# Reading a Minibinder Interface, One Design at a Time

The target is a DUF892 family protein from Sporomusaceae, possibly one domain of it. The binder is a 67-residue, three-helix minibinder. Structures and outcomes here are computed, not measured, and the predicted binding effects may be wrong.

Target sequence: MTVLDKMNFQTSQVFHSMFDKETPNYLEAASLFAIIAQGRHTAAVLSVLYNQARDPGLRKLIKQAIEDQNRPLIERCEKLLQDGGGKLPRFRLSPRELKSESGEYPPEVTLTDEEILISLASMAKAAQMAILGAMQQCYQPNMARVFHDALDSGLDFGYRLMQYALDRGMLPHLEKIEH

Starting binder sequence: DDDFEFMLENLVRLLLVYDDGDGGDDDDRKRILKIAVRIFLAVALQNGELSPEEIKELAKKAEKQLQ

Predicted complex (target, then binder):
Amino acid sequence: MTVLDKMNFQTSQVFHSMFDKETPNYLEAASLFAIIAQGRHTAAVLSVLYNQARDPGLRKLIKQAIEDQNRPLIERCEKLLQDGGGKLPRFRLSPRELKSESGEYPPEVTLTDEEILISLASMAKAAQMAILGAMQQCYQPNMARVFHDALDSGLDFGYRLMQYALDRGMLPHLEKIEH
Amino acid sequence: DDDFEFMLENLVRLLLVYDDGDGGDDDDRKRILKIAVRIFLAVALQNGELSPEEIKELAKKAEKQLQ
């Protein structure tokens, strides 16, 4: 192997990294697939929680989870997977229309605002752990940036959940969300 | 349906991550599982997969199992 061959190899690796159009490896693709799949099911759940929540502050937080956290993450992960030639997971569940007012539900499926908050906090914690795990397995810089930005935004959201819980005296169930 | 079964399993797993971190007692675990079942049934009802009568039946079975 000549010096020129070594230089061309190193240049090619740097060039691909800078332009970031390489196919994700199987571990990266599996992480994207799993995050998308979990995110689609979360979207269906969040719409139900939003439509049952009564307190305006809680409804605002759930809407932020839908619009500012879950949807952007799914969209960016789907783009990364498709740009790399991967196929999107197939889903039959869809998020429901967000209603301007809390609806009436059978008692068997009705949640209190406290129960909704617990669910929202647990799902946020699980999402951050999944994002952190995916970020630790990334070799591609722009993919790692997507997860890093999502994690930062998610941690900010977690602090808003805690502030809400503090204001409502619901802290004990959220102590493990902050780290 | 495979999608709903996967959703229930994933929802229960996500909610129990909260419980595992606290080492909660049986009452806390049962409360979390009841919440997960209610969310699952609510999603199934709104998606048209289960009737209100089926919701009542499944809710009774779940409550008995969580005793």

In the starting model, binder helix 1 lies along target residues Gln38, His41, Leu93 and Ala126. Helix 2 supplies the greasy center: its Ile39 and Val43 meet target Val45, Val48, Leu49 and Leu111, while its Arg38 forms a salt bridge with target Glu115. Helix 3 touches only the edge, at target Glu108. Each design below mutates the current lead, meaning the best binder so far.

## 1. Asp3 to Glu, Tyr18 to Glu

Problem: On helix 1, the Asp3 side chain hydrogen-bonds to the backbone of target Arg92. In the loop after that helix, Tyr18 contacts target Ser122 and His173. What happens when both become Glu?

Solution: The predicted effect is positive, and this design becomes the current lead. Glu3 now reaches the backbone of both Arg92 and Leu93 and touches Phe91. Glu18 gives up the Tyr contacts but forms a salt bridge with target Lys125. Acids probably suit this basic patch, though the two mutations are not separated.

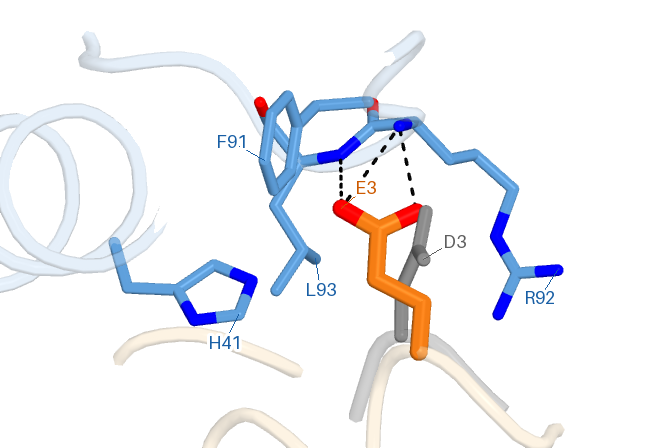
Close-up of Asp3 to Glu near target His41, Phe91, Arg92 and Leu93, with the old side chain gray, the new one orange and the target blue. In every panel, a dashed line is a polar contact in that particular model; a bond that most other predictions lack is treated as absent in the text.

## 2. Leu41 to Thr, Asn47 to Asp

Problem: Both sites are on helix 2. Leu41 only grazes target Val109, and Asn47 rests against target Leu93. Does more polarity here matter?

Solution: The predicted effect is neutral, so the current lead stays. Thr41 makes a fuller contact with Val109, while Asp47 has no steady partner. Binder Glu49 also loses its salt bridge with target Arg92. Small gains and losses may simply cancel.

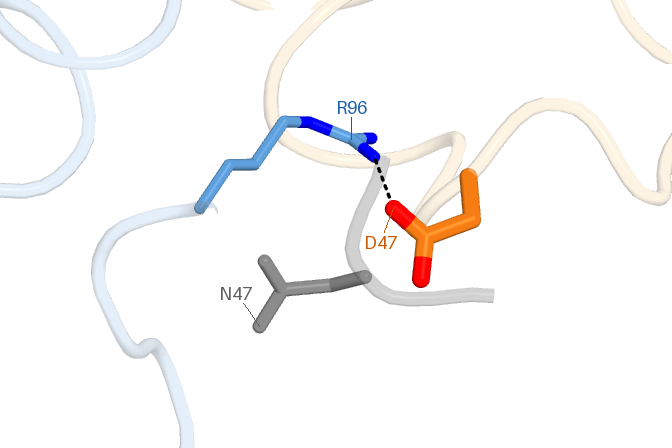
Close-up of Asn47 to Asp near target Arg96, with the old binder laid onto the new pose.

## 3. Phe6 to Tyr, Gln46 to Ala

Problem: Phe6, on helix 1, touches target Ala37 and His41. Gln46, on helix 2, lies against target Arg96 and bonds to it through its own backbone. Can Gln46 lose most of its side chain while Phe6 gains a hydroxyl?

Solution: The pair has a positive predicted effect and is carried forward. Tyr6 keeps His41, though not Ala37. Ala46 keeps both its packing and its hydrogen bond to Arg96, as might be expected when that bond comes from the backbone. Which mutation helps is unresolved.

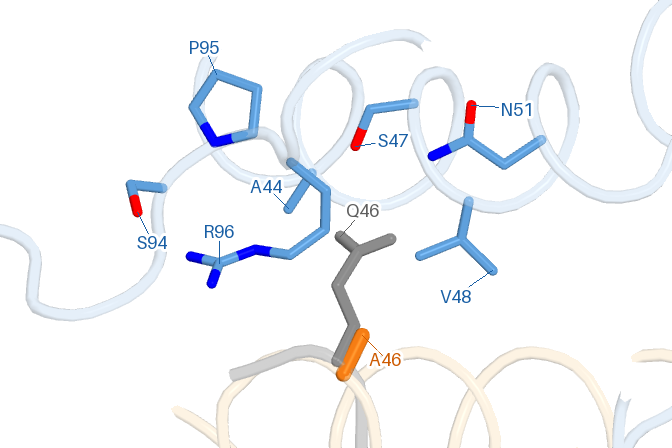
Close-up of Gln46 to Ala among target residues including Val48, Ser94, Pro95 and Arg96.

## 4. Met7 to Leu, Arg31 to Tyr

Problem: Met7 sits on helix 1 against target His41 and Leu93. Arg31, at the start of helix 2, forms a salt bridge with target Glu114. Is that charge pair worth more than an aromatic ring?

Solution: Again the predicted effect is positive, and the current lead changes. Leu7 holds the same two neighbors as Met7. Tyr31 drops the salt bridge and packs on target Ile118 instead, a greasy partner that plausibly suits a ring. The credit remains shared.

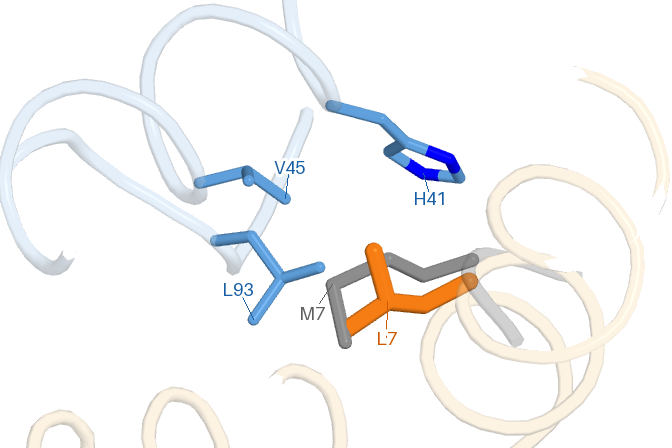
Close-up of Met7 to Leu near target His41, Val45 and Leu93.

## 5. Val12 to Ile, Leu14 to Ile

Problem: Val12, on helix 1, has no steady target contact. Leu14, on the same helix, packs on target Gln38, Met123 and Ala126. Does reshaping these aliphatic side chains help?

Solution: The predicted effect is negligible, and the lead is unchanged. Ile14 swaps Gln38 for Ser122 and keeps Met123 and Ala126, while nearby Val17 loses several contacts. Similar size and greasiness may explain the near tie.

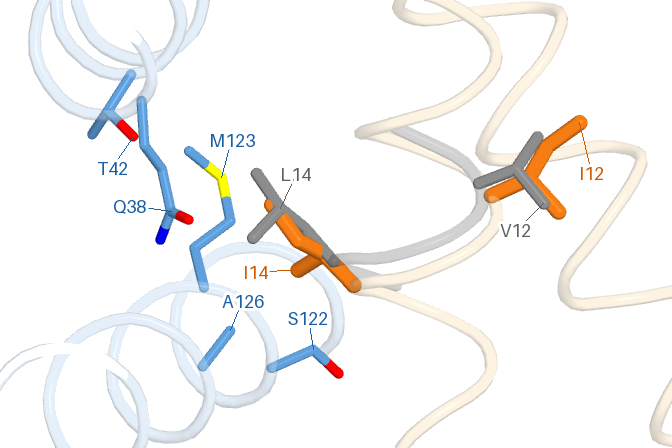
Close-up of Leu14 to Ile and Val12 to Ile near target Gln38, Thr42, Ser122, Met123 and Ala126.

## 6. Glu18 to Gln, Ala42 to Phe

Problem: Glu18, in the loop, holds its salt bridge with target Lys125. Ala42 is a small helix 2 residue resting on target Val109. What follows from removing the charge and adding a large ring?

Solution: The predicted effect is negative, so neither mutation is kept. Gln18 makes only glancing contacts. Phe42 gains Val48, Gln52 and Tyr105, yet neighboring Arg38 and Val43 lose contacts. The ring may crowd them, but the lost charge could matter as well.

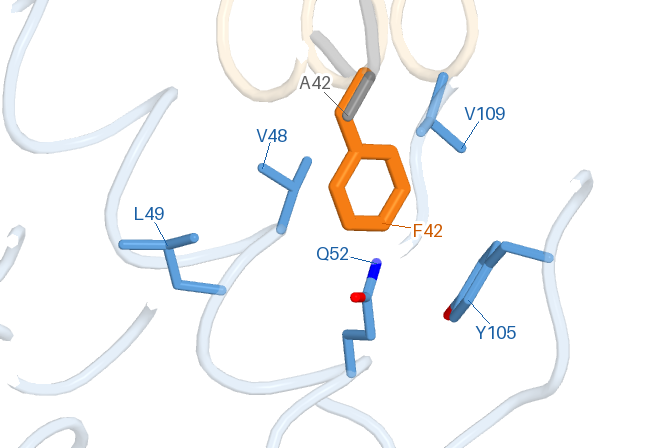
Close-up of Ala42 to Phe near target Val48, Leu49, Gln52, Tyr105 and Val109.

## 7. Leu41 to Glu, Ala59 to Val

Problem: Leu41, on helix 2, skims target Glu108 and Val109. Ala59, on helix 3, packs on Glu108. How sensitive is this edge?

Solution: Barely, it seems: the predicted effect is about nil, and the current lead stands. Glu41 still only skims the same residues, and Val59 loses its steady contact. Both sites probably contribute little.

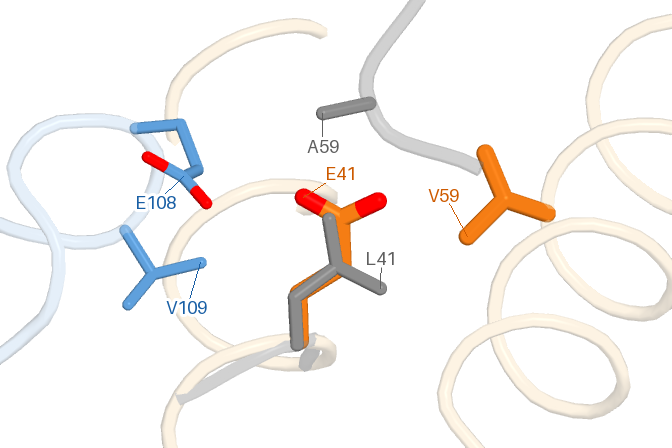
Close-up of Leu41 to Glu and Ala59 to Val near target Glu108 and Val109.

## 8. Arg38 to Ala, Val43 to Tyr

Problem: On helix 2, Arg38 forms a salt bridge with target Glu115, hydrogen-bonds to the backbone of Thr110 and packs on Val109 and Leu111. Val43 nests against target Val45 and Val48. Can a larger residue at 43 make up for a smaller one at 38?

Solution: The predicted effect is strongly negative, and the design is dropped. Ala38 keeps only Leu111. Tyr43 picks up Ala44, Leu93, Ser94 and Arg96 but loses Val45. The missing positive charge opposite Glu115 is a likely cost, though Tyr43 may share the blame.

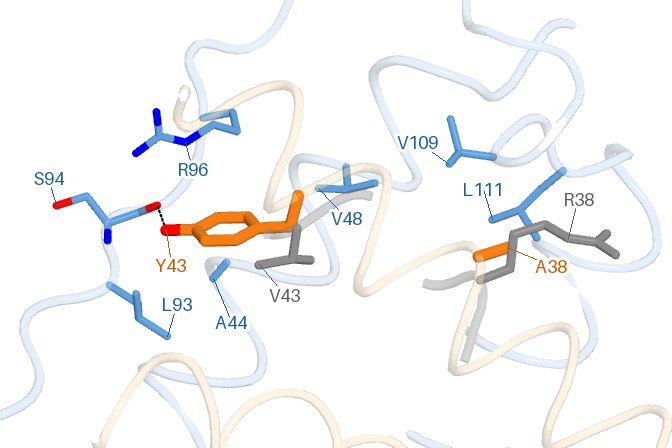
Close-up of Val43 to Tyr and Arg38 to Ala near target residues including Val48, Leu93, Ser94, Val109 and Leu111.

## 9. Leu14 to Val, Ala46 to Met

Problem: Leu14 touches target Gln38, Met123 and Ala126 from helix 1. Ala46 keeps its backbone bond to target Arg96 from helix 2. Does trimming one and extending the other change the balance?

Solution: Hardly; the predicted effect is flat, and the lead remains. Val14 loses Gln38, while Met46 adds Val48 and Tyr105 and retains the backbone bond. A small loss and a small gain may offset each other.

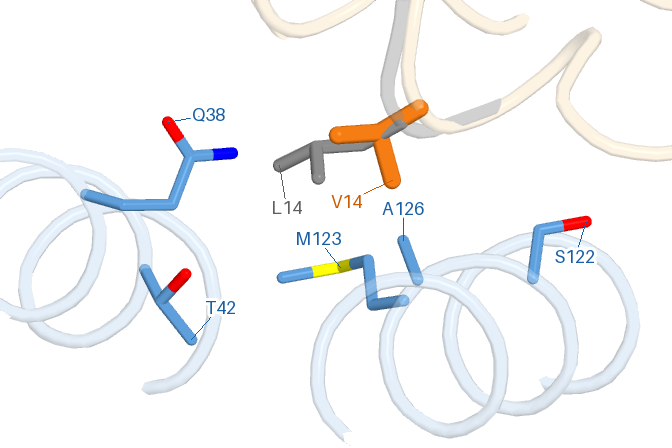
Close-up of Leu14 to Val near target Gln38, Thr42, Ser122, Met123 and Ala126.

## 10. Phe4 to Tyr, Leu7 to Tyr, Glu49 to Asp, Ala59 to Ser

Problem: On helix 1, Phe4 packs on target Leu93, and Leu7 on His41 and Leu93. Glu49, in the loop after helix 2, pairs with target Arg92. Ala59, on helix 3, touches Glu108. What do four changes do together?

Solution: The predicted effect is positive, and all four enter the current lead. Tyr4 adds Arg92 and Tyr7 adds Val45. Asp49 preserves the salt bridge, and Ser59 still meets Glu108. The broader aromatic contacts may help, but no single mutation can be credited.

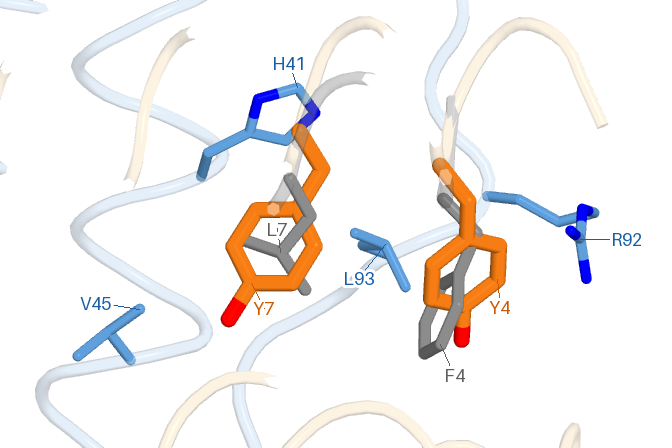
Close-up of Leu7 to Tyr and Phe4 to Tyr near target His41, Val45, Arg92 and Leu93.

## 11. Asp1 to Glu, Leu14 to Ile, Ala46 to Arg, Lys56 to Arg

Problem: Asp1, at the binder's start, pairs with target Arg92. Leu14 packs on Gln38 and Met123, Ala46 sits on Arg96, and Lys56, on helix 3, packs on Glu108. Do these mostly conservative swaps hold?

Solution: The predicted effect is heavily negative, and the lead is kept. Glu1 retains its salt bridge and Ile14 still packs well. Arg46 gains Tyr105 and the backbone of Glu104, but Arg56 barely meets Glu108. Arg46 may suffer from like charge beside Arg96; the set does not prove it.

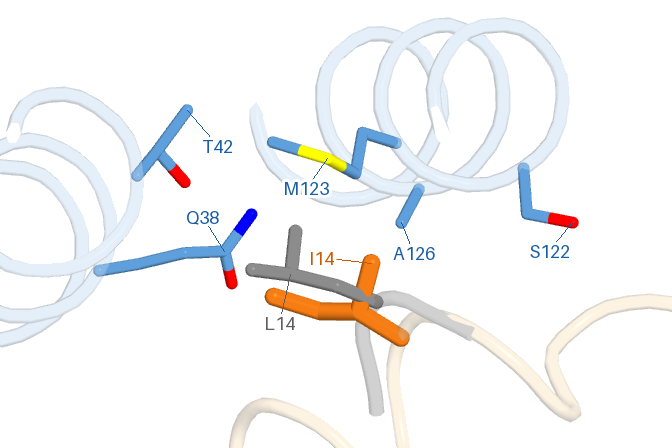
Close-up of Leu14 to Ile near target Gln38, Thr42, Ser122, Met123 and Ala126.

## 12. Val43 to Ala, Asp49 to Glu

Problem: Val43 packs on target Ala44, Val45 and Val48 from the middle of helix 2. Asp49 holds target Arg92. Which matters more, the size of one or the length of the other?

Solution: The predicted effect is sharply negative, and the lead survives. Glu49 keeps the salt bridge, but Ala43 only brushes Val48 and Leu93. The small side chain probably leaves the greasy pocket underfilled, although the pair is not separated.

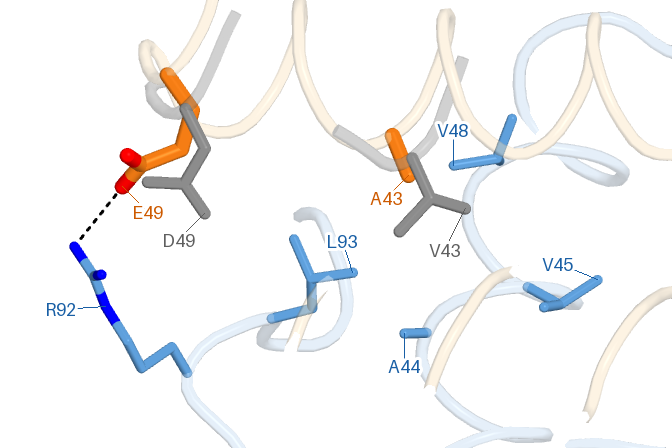
Close-up of Val43 to Ala and Asp49 to Glu near target Ala44, Val45, Val48, Arg92 and Leu93.

## 13. Asp1 to Leu, Glu3 to Asp, Leu16 to Met, Arg38 to Asn

Problem: Asp1 pairs with target Arg92, and Glu3 bonds to the backbone of Arg92 and Leu93. Leu16 only grazes Ser122. Arg38 bridges to Glu115. How much of this polar network can go?

Solution: The predicted effect is severely negative, and nothing is carried forward. The model gives no reliable placement, so new contacts cannot be read. Losing charge at both 1 and 38 is a plausible cause.

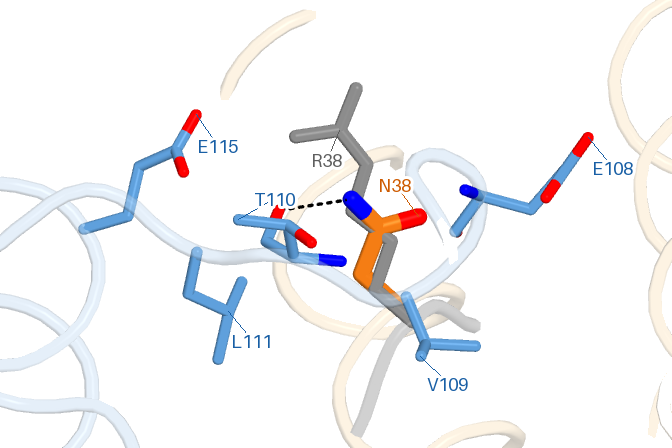
Close-up of Arg38 to Asn near target Glu108, Val109, Thr110, Leu111 and Glu115.

## 14. Asp19 to Asn, Pro52 to Glu

Problem: Asp19, in the first loop, and Pro52, on helix 3, both lack steady target contacts. Can new side chains recruit some?

Solution: They do, yet the predicted effect is negative and the lead holds. Asn19 hydrogen-bonds to target Ser122, and Glu52 packs on Pro106. Meanwhile, binder Asn10 loses its bond to His41. The contacts do not clearly explain the result.

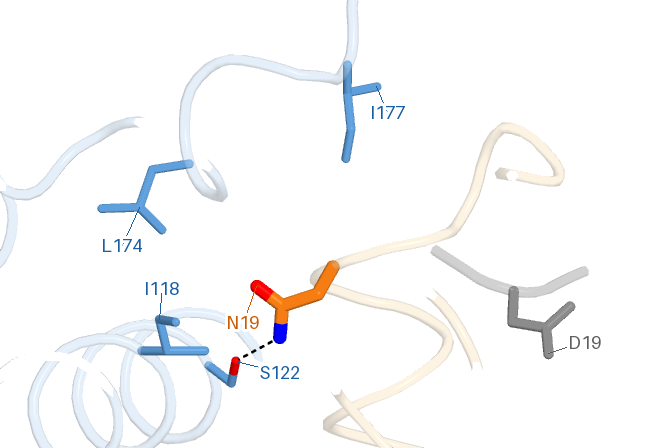
Close-up of Asp19 to Asn near target Ile118, Ser122, Leu174 and Ile177, with the old binder laid onto the new pose.

## 15. Arg38 to Tyr, Ser59 to Asp

Problem: Arg38 still anchors helix 2 at target Glu115, Thr110 and Leu111. Ser59 packs on target Glu108 from helix 3. Can a ring replace the Arg, with an acid at 59?

Solution: The predicted effect is strongly negative, and both are rejected. With no trustworthy pose, the new contacts are unknown. Tyr cannot supply the positive charge that Arg offers Glu115, and Asp59 may add repulsion near Glu108.

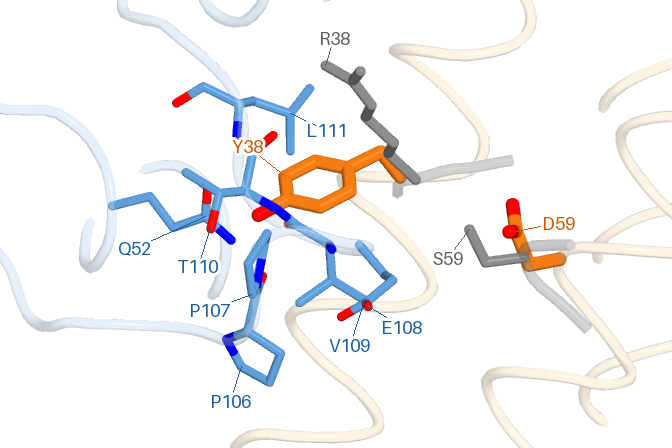
Close-up of Arg38 to Tyr and Ser59 to Asp near target residues including Glu108, Val109, Thr110 and Leu111, with the variant laid onto the earlier design's pose.

## What this target wants

The overall best is the lead set by design 10, predicted to be far better than the start.

Final binder sequence: DDEYEYYLENLVRLLLVEDDGDGGDDDDRKYILKIAVRIFLAVALANGDLSPEEIKELSKKAEKQLQ

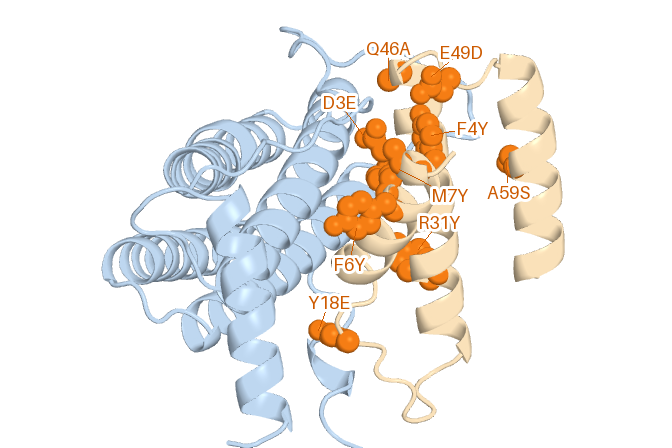
The whole final complex, with the target pale blue, the binder pale orange and the side chains that differ from the start shown as orange spheres.

The predictions favor acids around target Arg92: Asp1, Glu3, and either Asp or Glu at 49. They also favor Glu18 opposite Lys125. Position 38 looks most demanding: Ala, Asn and Tyr all appear in strongly negative designs, always with other mutations, so keeping Arg opposite Glu115 is the safer choice.

In the greasy center, Val43 seems to fit best, since Ala and Tyr both accompany large losses. Position 42 probably prefers a small side chain. Tyr suits positions 4, 6, 7 and 31 in the leads, while position 14 tolerates Leu, Ile or Val with little predicted change in the designs that pair few mutations. At 46, Ala suffices because the backbone makes the bond to Arg96; Arg there is a risk.

Positions 41 and 59 look forgiving, though Asp at 59 is doubtful. Above all, the predictions favor matching charge and filling the center without crowding it, rather than simply collecting contacts.